# Antibody variants on the aromatic face of a cold shock protein

The surface covered by the binder was a set of strands with exposed aromatic side chains, bordered by charged residues and loops. It belonged to a bacterial target, probable cold shock protein A, and the binder was an antibody Fv, numbered here sequentially along each chain. All structures and outcomes were computed, and none has been tested experimentally.

Target sequence: MAKGTVKWFNAEKGFGFIEPEDGSADVFVHYSEINGDGFRYLEEDQVVEFEVGGGAKGTQALNVRVIR

Starting sequence: VH: EVQLVQSGAEVKKPGESLKISCKGSGYTLENIMIGWVRQMPGKGLEWMGLIVPNWDETEYSPSFQGQVTISADKSITTAYLQWSSLKASDTAMYYCARNLNGSGRDDLSWGQGTLVTVSS VL: DIVMTQTPLSSPVTLGQPASISCRSSQSLQRRSGNRYLSWLQQRPGQPPRLLIYEASKRASGVPDRFSGSGAGTDFTLKISRVEAEDVGVYYCMQNYQSFVTFGGGTKVEIK

Folding the sequences together gives this model.
Amino acid sequence: MAKGTVKWFNAEKGFGFIEPEDGSADVFVHYSEINGDGFRYLEEDQVVEFEVGGGAKGTQALNVRVIR
Amino acid sequence: EVQLVQSGAEVKKPGESLKISCKGSGYTLENIMIGWVRQMPGKGLEWMGLIVPNWDETEYSPSFQGQVTISADKSITTAYLQWSSLKASDTAMYYCARNLNGSGRDDLSWGQGTLVTVSS
Amino acid sequence: DIVMTQTPLSSPVTLGQPASISCRSSQSLQRRSGNRYLSWLQQRPGQPPRLLIYEASKRASGVPDRFSGSGAGTDFTLKISRVEAEDVGVYYCMQNYQSFVTFGGGTKVEIK
């Protein structure tokens, strides 16, 4: 489980990037991996928890949850 | 070593279409963003937009939205910048850059540039 | 959009002397993490840009230690401690705080 800050998120297209807390490279996030019953978007500067995983399309953030 | 190799210089007339390419090597496609930058003769740098090739997602500068198309062919690690109808004002040097929008690392790299000249 | 204002536009410098370039952004480039989303690029005559400084103060690989960056918030500075002939070119600040990248207008460094 990693923590990071949302760098930016395009709510219309449903993707963005997370800056990991540990200083590693920015991680792509797709709206389908955002946890929550009505929150399928992120906002700049939100603090999130997530897992870094691979899929058919490469490395991305998984199970993204806003924690602040 | 990361390399971005762009297609060669182009001389075109107004109204013609054009597609220029940026072929990458020496890196994986994970967390890769390819950006396009315009530099008009004697002028500064202008960000045009980006593509995230693994997800085929694009972002455009408002100034370039609807003016150009950014695309990629992941199977050959190549990004493209395309005009359907060139104008004389499109005369410029065009650069591709890897991870221009990235942070936290010095992984930004640039292609050599493609000079596009549009004149009657 | 974040507007980047660079000064000076031209910096003629005697070989071996220092140069200092300022960049001001229209809003803070610093996130809660403390990271500063300001980079400096060098463009030598006839060449593509290259990264000099990222995160306001970190030198990219292969960049000589005579280049240093500083600043926070909205005000940033690039310094060249002893200008060499190879340092001639145009220097740009760049923000990548948002999905839209913007550049400063450039500062031409030249030997007088």
């Amino acid at each position: 489980m990693a923590k990071g800050t949302v760098k930016w998120f395009n709510a219309e297209k449903g993707f963005g990037f997370i800056e990991p807390e540990d200083g590693s490279a920015d991680v792509f996030v797709h709206y389908s991996e955002i946890n929550g019953d009505g929150f399928r978007y992120l906002e700049e500067d939100q603090v999130v928890e997530f897992e870094v995983g691979g899929g058919a399309k490469g490395t991305q953030a998984l199970n993204v949850r806003v924690i602040r | 070593e990361v390399q971005l190799v762009q297609s060669g210089a182009e001389v075109k007339k107004p109204g013609e279409s054009l597609k220029i390419s940026c072929k990458g090597s020496g890196y994986t496609l994970e967390n890769i963003m390819i950006g396009w930058v315009r530099q008009m003769p004697g002028k500064g740098l202008e960000w045009m937009g980006l593509i995230v090739p693994n997800w085929d997602e694009t972002e455009y500068s408002p100034s370039f939205q609807g003016q150009v198309t950014i695309s990629a062919d992941k199977s050959i690690t190549t990004a493209y910048l395309q005009w359907s109808s060139l104008k004389a004002s499109d005369t410029a040097m065009y650069y591709c850059a890897r991870n221009l929008n990235g942070s936290g690392r010095d992984d930004l790299s640039w292609g050599q540039g493609t000079l596009v000249t549009v004149s009657s | 959009d974040i507007v980047m204002t660079q000064t000076p536009l031209s910096s003629p410098v005697t070989l071996g002397q220092p140069a200092s370039i300022s960049c001001r952004s229209s809003q803070s480039l610093q996130r809660r993490s403390g990271n500063r989303y300001l980079s400096w690029l060098q463009q030598r005559p006839g060449q593509p840009p290259r990264l000099l400084i990222y995160e306001a103060s970190k030198r990219a690989s292969g960049v000589p230690d005579r280049f240093s960056g500083s600043g926070a918030g909205t005000d940033f500075t690039l310094k060249i401690s002893r200008v060499e002939a190879e340092d001639v070119g145009v220097y740009y600040c760049m923000q990548n705080y948002q999905s839209f990248v913007t550049f400063g207008g450039g500062t031409k460094v030249e030997i007088k």

Each candidate was compared with the parent sequence, the best design up to that point.

## Target E19 and the flanking loops

The first candidate combined heavy-chain T58S and G102A with light-chain Y37K. T58 had hydrogen-bonded to target K13, G102 had grazed target K7 and D26, and Y37 had lain against target K7 and E19, bonding to the latter. The modeled complex suggested that binding was essentially unchanged, so the parent sequence stayed. S58 kept only the backbone bond, while K37 formed a salt bridge with target E19 that may have offset the lost contacts.

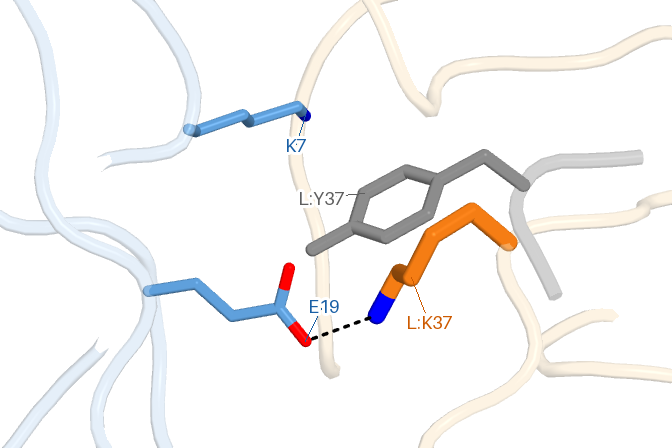
Light-chain Y37K beside target K7 and E19, with the old side chain gray, the new one orange and target residues blue. Only one of the repeated predictions is pictured each time, with dashes for its possible hydrogen bonds; the discussion ignores those that don't recur across predictions.

Heavy-chain N54Y, E59A and N101P replaced residues that had hydrogen-bonded to target K57, N10 and K7, respectively. For this mutant, predicted binding was diminished. Y54 bonded to the target backbone from A56 to G58, but A59 and P101 made only glancing contact, and heavy-chain T58 released target K13. These losses probably outweighed the tyrosine's gains.

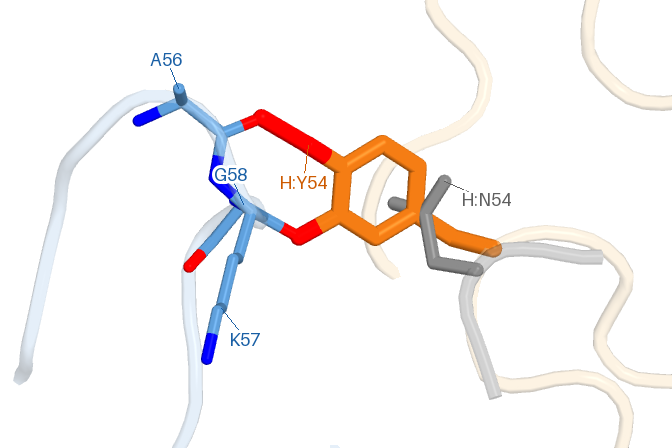
Heavy-chain N54Y beside target A56, K57 and G58.

Heavy-chain R105W altered a single residue, which had rested on target A25. With this mutation, the complex was expected to form less readily. The tryptophan found no lasting partner, and heavy-chain E59 stopped packing against target N10. A bulky ring may have suited this loop poorly, although the contacts did not establish a cause.

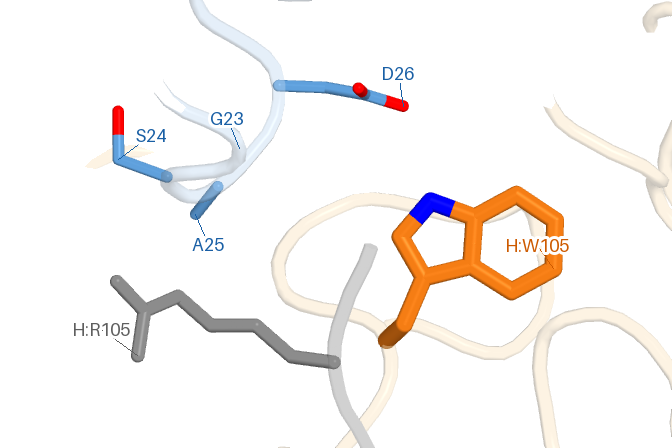
Heavy-chain R105W near target G23 through D26.

Heavy-chain N54D came with light-chain Y37Q and S99F, at positions that had touched target K57, the K7–E19 pair and W8, respectively. The model indicated no real change in binding. D54 lost its contact, Q37 bonded to target K7 and F99 stayed on target W8. A new salt bridge from heavy-chain R105 to target D26 possibly compensated.

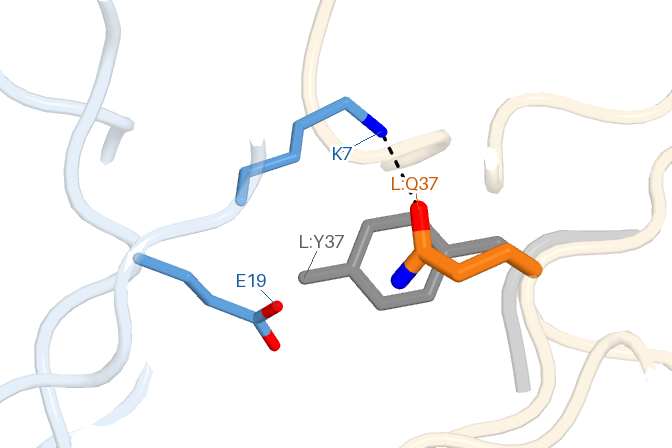
Light-chain Y37Q beside target K7 and E19.

The next candidate carried heavy-chain N54Q and W55F with light-chain R31Y. N54 had bonded to target K57, W55 had covered target F28, K57 and Q60, and R31 had held target K7 while forming salt bridges with E44 and D45. Computed binding was weakened. The binder could not be placed reliably, so no new contacts were available to explain the result.

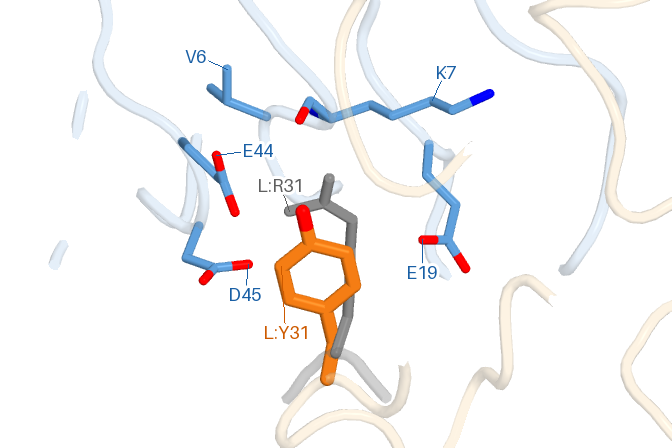
Light-chain R31Y, laid onto the earlier pose, near target K7, E44 and D45.

## The target segment from G23 to D26

Heavy-chain R105K exchanged the arginine lying on target A25 for another cation. The complex was predicted to form about as readily as before. The lysine settled against target G23, apparently an adequate substitute, although heavy-chain S103 lost its side-chain bond to target D26.

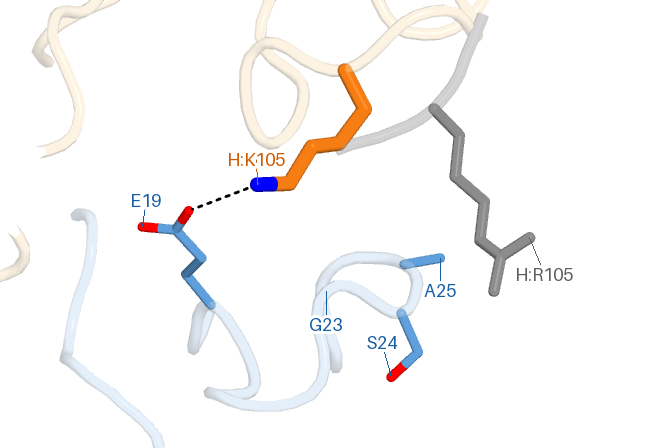
Heavy-chain R105K near target G23, S24 and A25.

Heavy-chain E30D and N54D were combined with light-chain N35R, replacing hydrogen-bond partners of target T59, K57 and E19, respectively. The modeled complex suggested that binding neither tightened nor loosened. R35 reached the backbone of target G23 and S24 and paired with D26, whereas both aspartates were largely disengaged. Gains on one chain may have cancelled losses on the other.

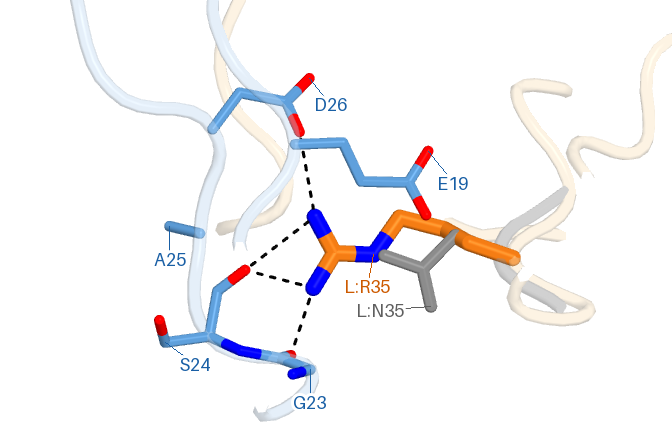
Light-chain N35R near target E19, G23, S24 and D26, with the old binder laid onto the new pose.

Heavy-chain G104T added a side chain where glycine had made no persistent contact. Predicted binding was preserved, and the parent sequence again stayed. The threonine also failed to engage the target, which probably explained the tolerance.

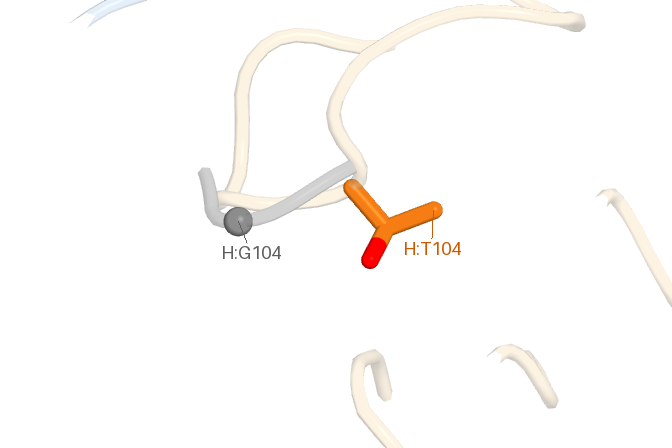
Heavy-chain G104T, with the old binder laid onto the new pose and no target residue close enough to draw.

## Target T59, K7 and the aromatic face

Heavy-chain E30D, now alone, shortened the acid that had touched and hydrogen-bonded to target T59. The complex was expected to form more readily, and this candidate became the parent sequence. D30 bonded to both the side chain and backbone of target T59 and packed against G58 and T59. The shorter carboxylate seemed to fit this turn, though only in a suitable context, since it had made no such contacts alongside heavy-chain N54D and light-chain N35R.

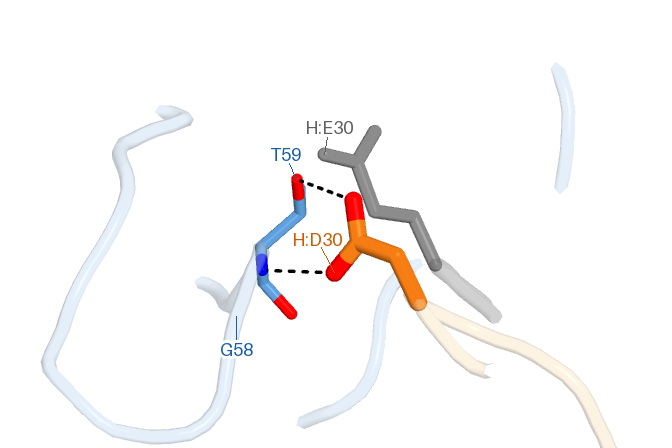
Heavy-chain E30D beside target G58 and T59.

Heavy-chain V52I and R105L were then joined by light-chain R31K. In the parent sequence, V52 had touched target F17 and F28, R105 had met target G23 and S24, and R31 had engaged target K7, E44 and D45. The model pointed to tighter binding, and all three mutations were carried forward. I52 lay on target F15 and F17, L105 had no stable contact, and K31 retained target K7 and D45 without the salt bridges. Heavy-chain N31 gained contacts with target F17 and T59, which may have helped, but no single mutation could be credited.

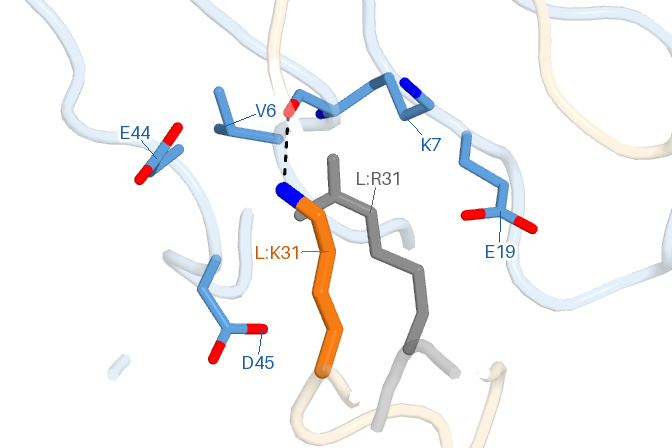
Light-chain R31K among target K7, E44 and D45.

Heavy-chain M33I accompanied light-chain K31R and N96D. M33 had rested on target F17, K31 on target K7 and D45, and the N96 backbone had bonded to target K7. Predicted binding was greatly diminished. I33 still met target F17, while R31 and D96 formed salt bridges with target E44 and K7, respectively. Heavy-chain N31, N101 and S103 lost contacts, hinting at a wider disturbance, but the size of the decline remained unexplained.

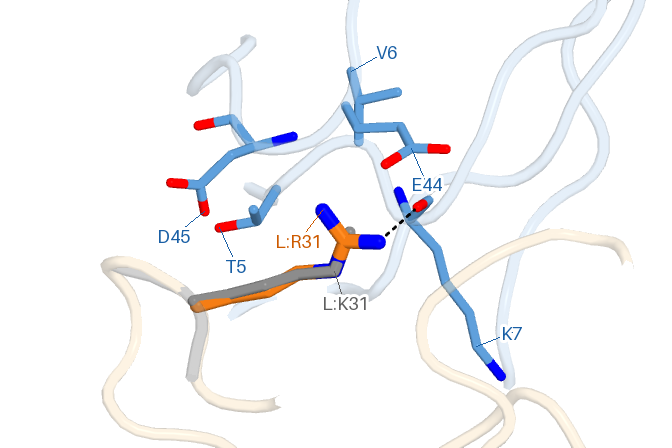
Light-chain K31R among target K7, E44 and D45.

Heavy-chain M33L, I52V and G102L followed. M33 had touched target F17, I52 had touched target F15 and F17, and G102 had only brushed target K7 and D26. With these mutations the complex was predicted to form more readily, and they entered the parent sequence. L33 kept target F17, V52 spanned target F15, F17 and F28, and L102 packed against target F17 and D26. Heavy-chain L50 and N101 also reached target W8. Fuller aliphatic coverage of the exposed rings was a plausible reason for the joint gain.

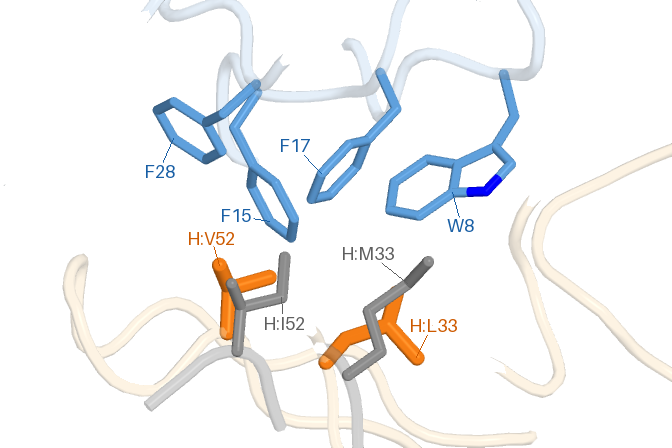
Heavy-chain I52V and M33L facing target W8, F15, F17 and F28.

## The acidic edge and the surroundings of target W8

Heavy-chain N101Y was combined with light-chain K31Q and R32K. The N101 backbone had bonded to target W8, K31 had bonded to the backbone of target V6 and K7 and touched D45, and R32 had contacted target D45 and R68. The modeled complex suggested much looser binding. Y101 engaged target K7 and W8, and Q31 bonded to target V6 and D45, but K32 was left with only a like charge near target R68. A poorer hold on the acidic edge may have contributed, as may lost heavy-chain packing on target W8 and F15.

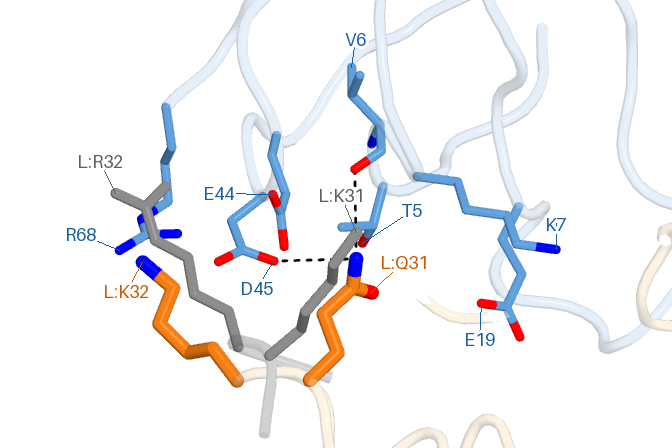
Light-chain K31Q and R32K near target V6, K7, D45 and R68.

Light-chain K31D, N35R and Y97D changed the same lysine, an asparagine bonded to target E19, and a tyrosine that had skimmed target K7, E44 and D45. The mutant's computed binding was reduced. R35 formed a salt bridge with target E19, but D31 lay near target D45 and D97 near target E44. Repulsion between acids was the likely cost.

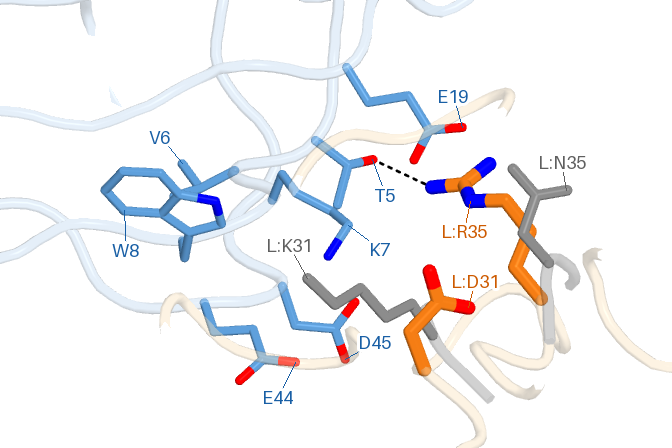
Light-chain K31D and N35R near target E19, E44 and D45.

Heavy-chain W55F and T58I came with light-chain K31Y. W55 had covered target F28, K57 and Q60, T58 had bonded to target K13, and K31 had contacted target V6, K7 and D45. The complex was expected to form far less readily. F55 exchanged target K57 for H30, I58 kept only its backbone bond, and Y31 spread over target T5, K7 and E19 while bonding to V6 and D45. The smaller ring, missing hydroxyl and lost positive charge could each have played a part.

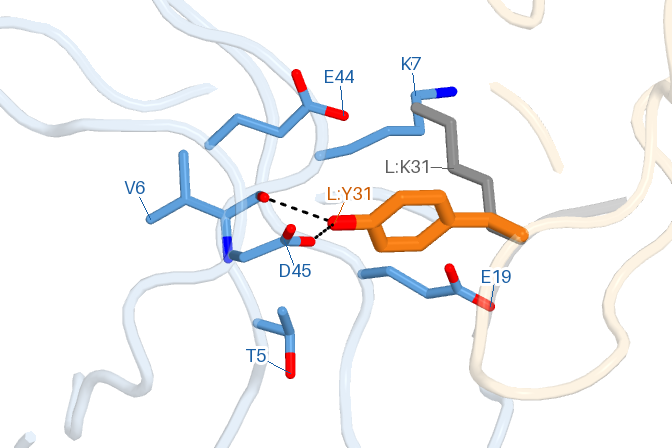
Light-chain K31Y near target T5, K7, E19 and D45, with the old binder laid onto the new pose.

Heavy-chain L33F and E59L were paired with light-chain Q98K, at positions that had contacted target F17, N10 and E44, respectively. The model indicated that binding loosened sharply. F33 reached target W8 as well as F17, and L59 packed against target W8, N10, K13 and F15 without the former hydrogen bond. K98 made only faint contact. Heavy-chain L50 lost target W8 and heavy-chain V52 lost target F15 and F28, suggesting that the new hydrophobic residues displaced existing packing.

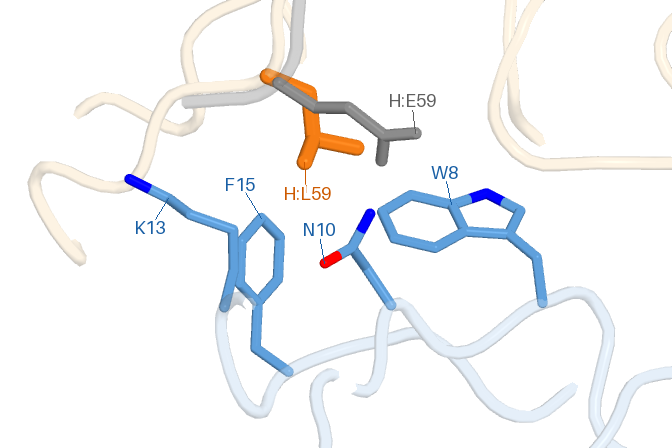
Heavy-chain E59L among target W8, N10, K13 and F15.

## The interface as a whole

The best design carried heavy-chain E30D, M33L, G102L and R105L with light-chain R31K. It was predicted to bind far better than the starting sequence, and its interface was modeled with confidence.

Final sequence: VH: EVQLVQSGAEVKKPGESLKISCKGSGYTLDNILIGWVRQMPGKGLEWMGLIVPNWDETEYSPSFQGQVTISADKSITTAYLQWSSLKASDTAMYYCARNLNLSGLDDLSWGQGTLVTVSS VL: DIVMTQTPLSSPVTLGQPASISCRSSQSLQKRSGNRYLSWLQQRPGQPPRLLIYEASKRASGVPDRFSGSGAGTDFTLKISRVEAEDVGVYYCMQNYQSFVTFGGGTKVEIK

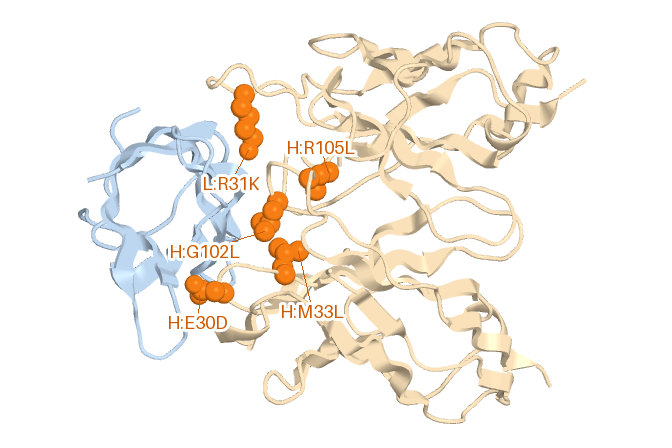
The whole final complex, with the target pale blue, the binder pale orange and side chains that differ from the start as orange spheres.

The predictions favored moderately sized aliphatic residues at heavy-chain 33, 50, 52 and 102 over target W8, F15, F17 and F28, with heavy-chain W55 alongside. Around this core they favored hydrogen-bonding groups, notably heavy-chain D30 at target T59, the only gain isolated to one mutation. Heavy-chain T58, E59 and S103 supplied further bonds to target K13, N10 and D26, respectively. Light-chain K31 and R32 suited the edge around target D45, while the light-chain positions facing target E19 tolerated some other polar residues.

The predictions disfavored acids facing target E44 and D45, and tryptophan at heavy-chain 105. Candidates also fared worse when they had phenylalanine at heavy-chain 33 or 55, replaced heavy-chain E59 or N101, or lacked a cation at light-chain 31, although these changes were only seen in combination. Added salt bridges or larger rings brought no predicted benefit when they came at the expense of existing contacts.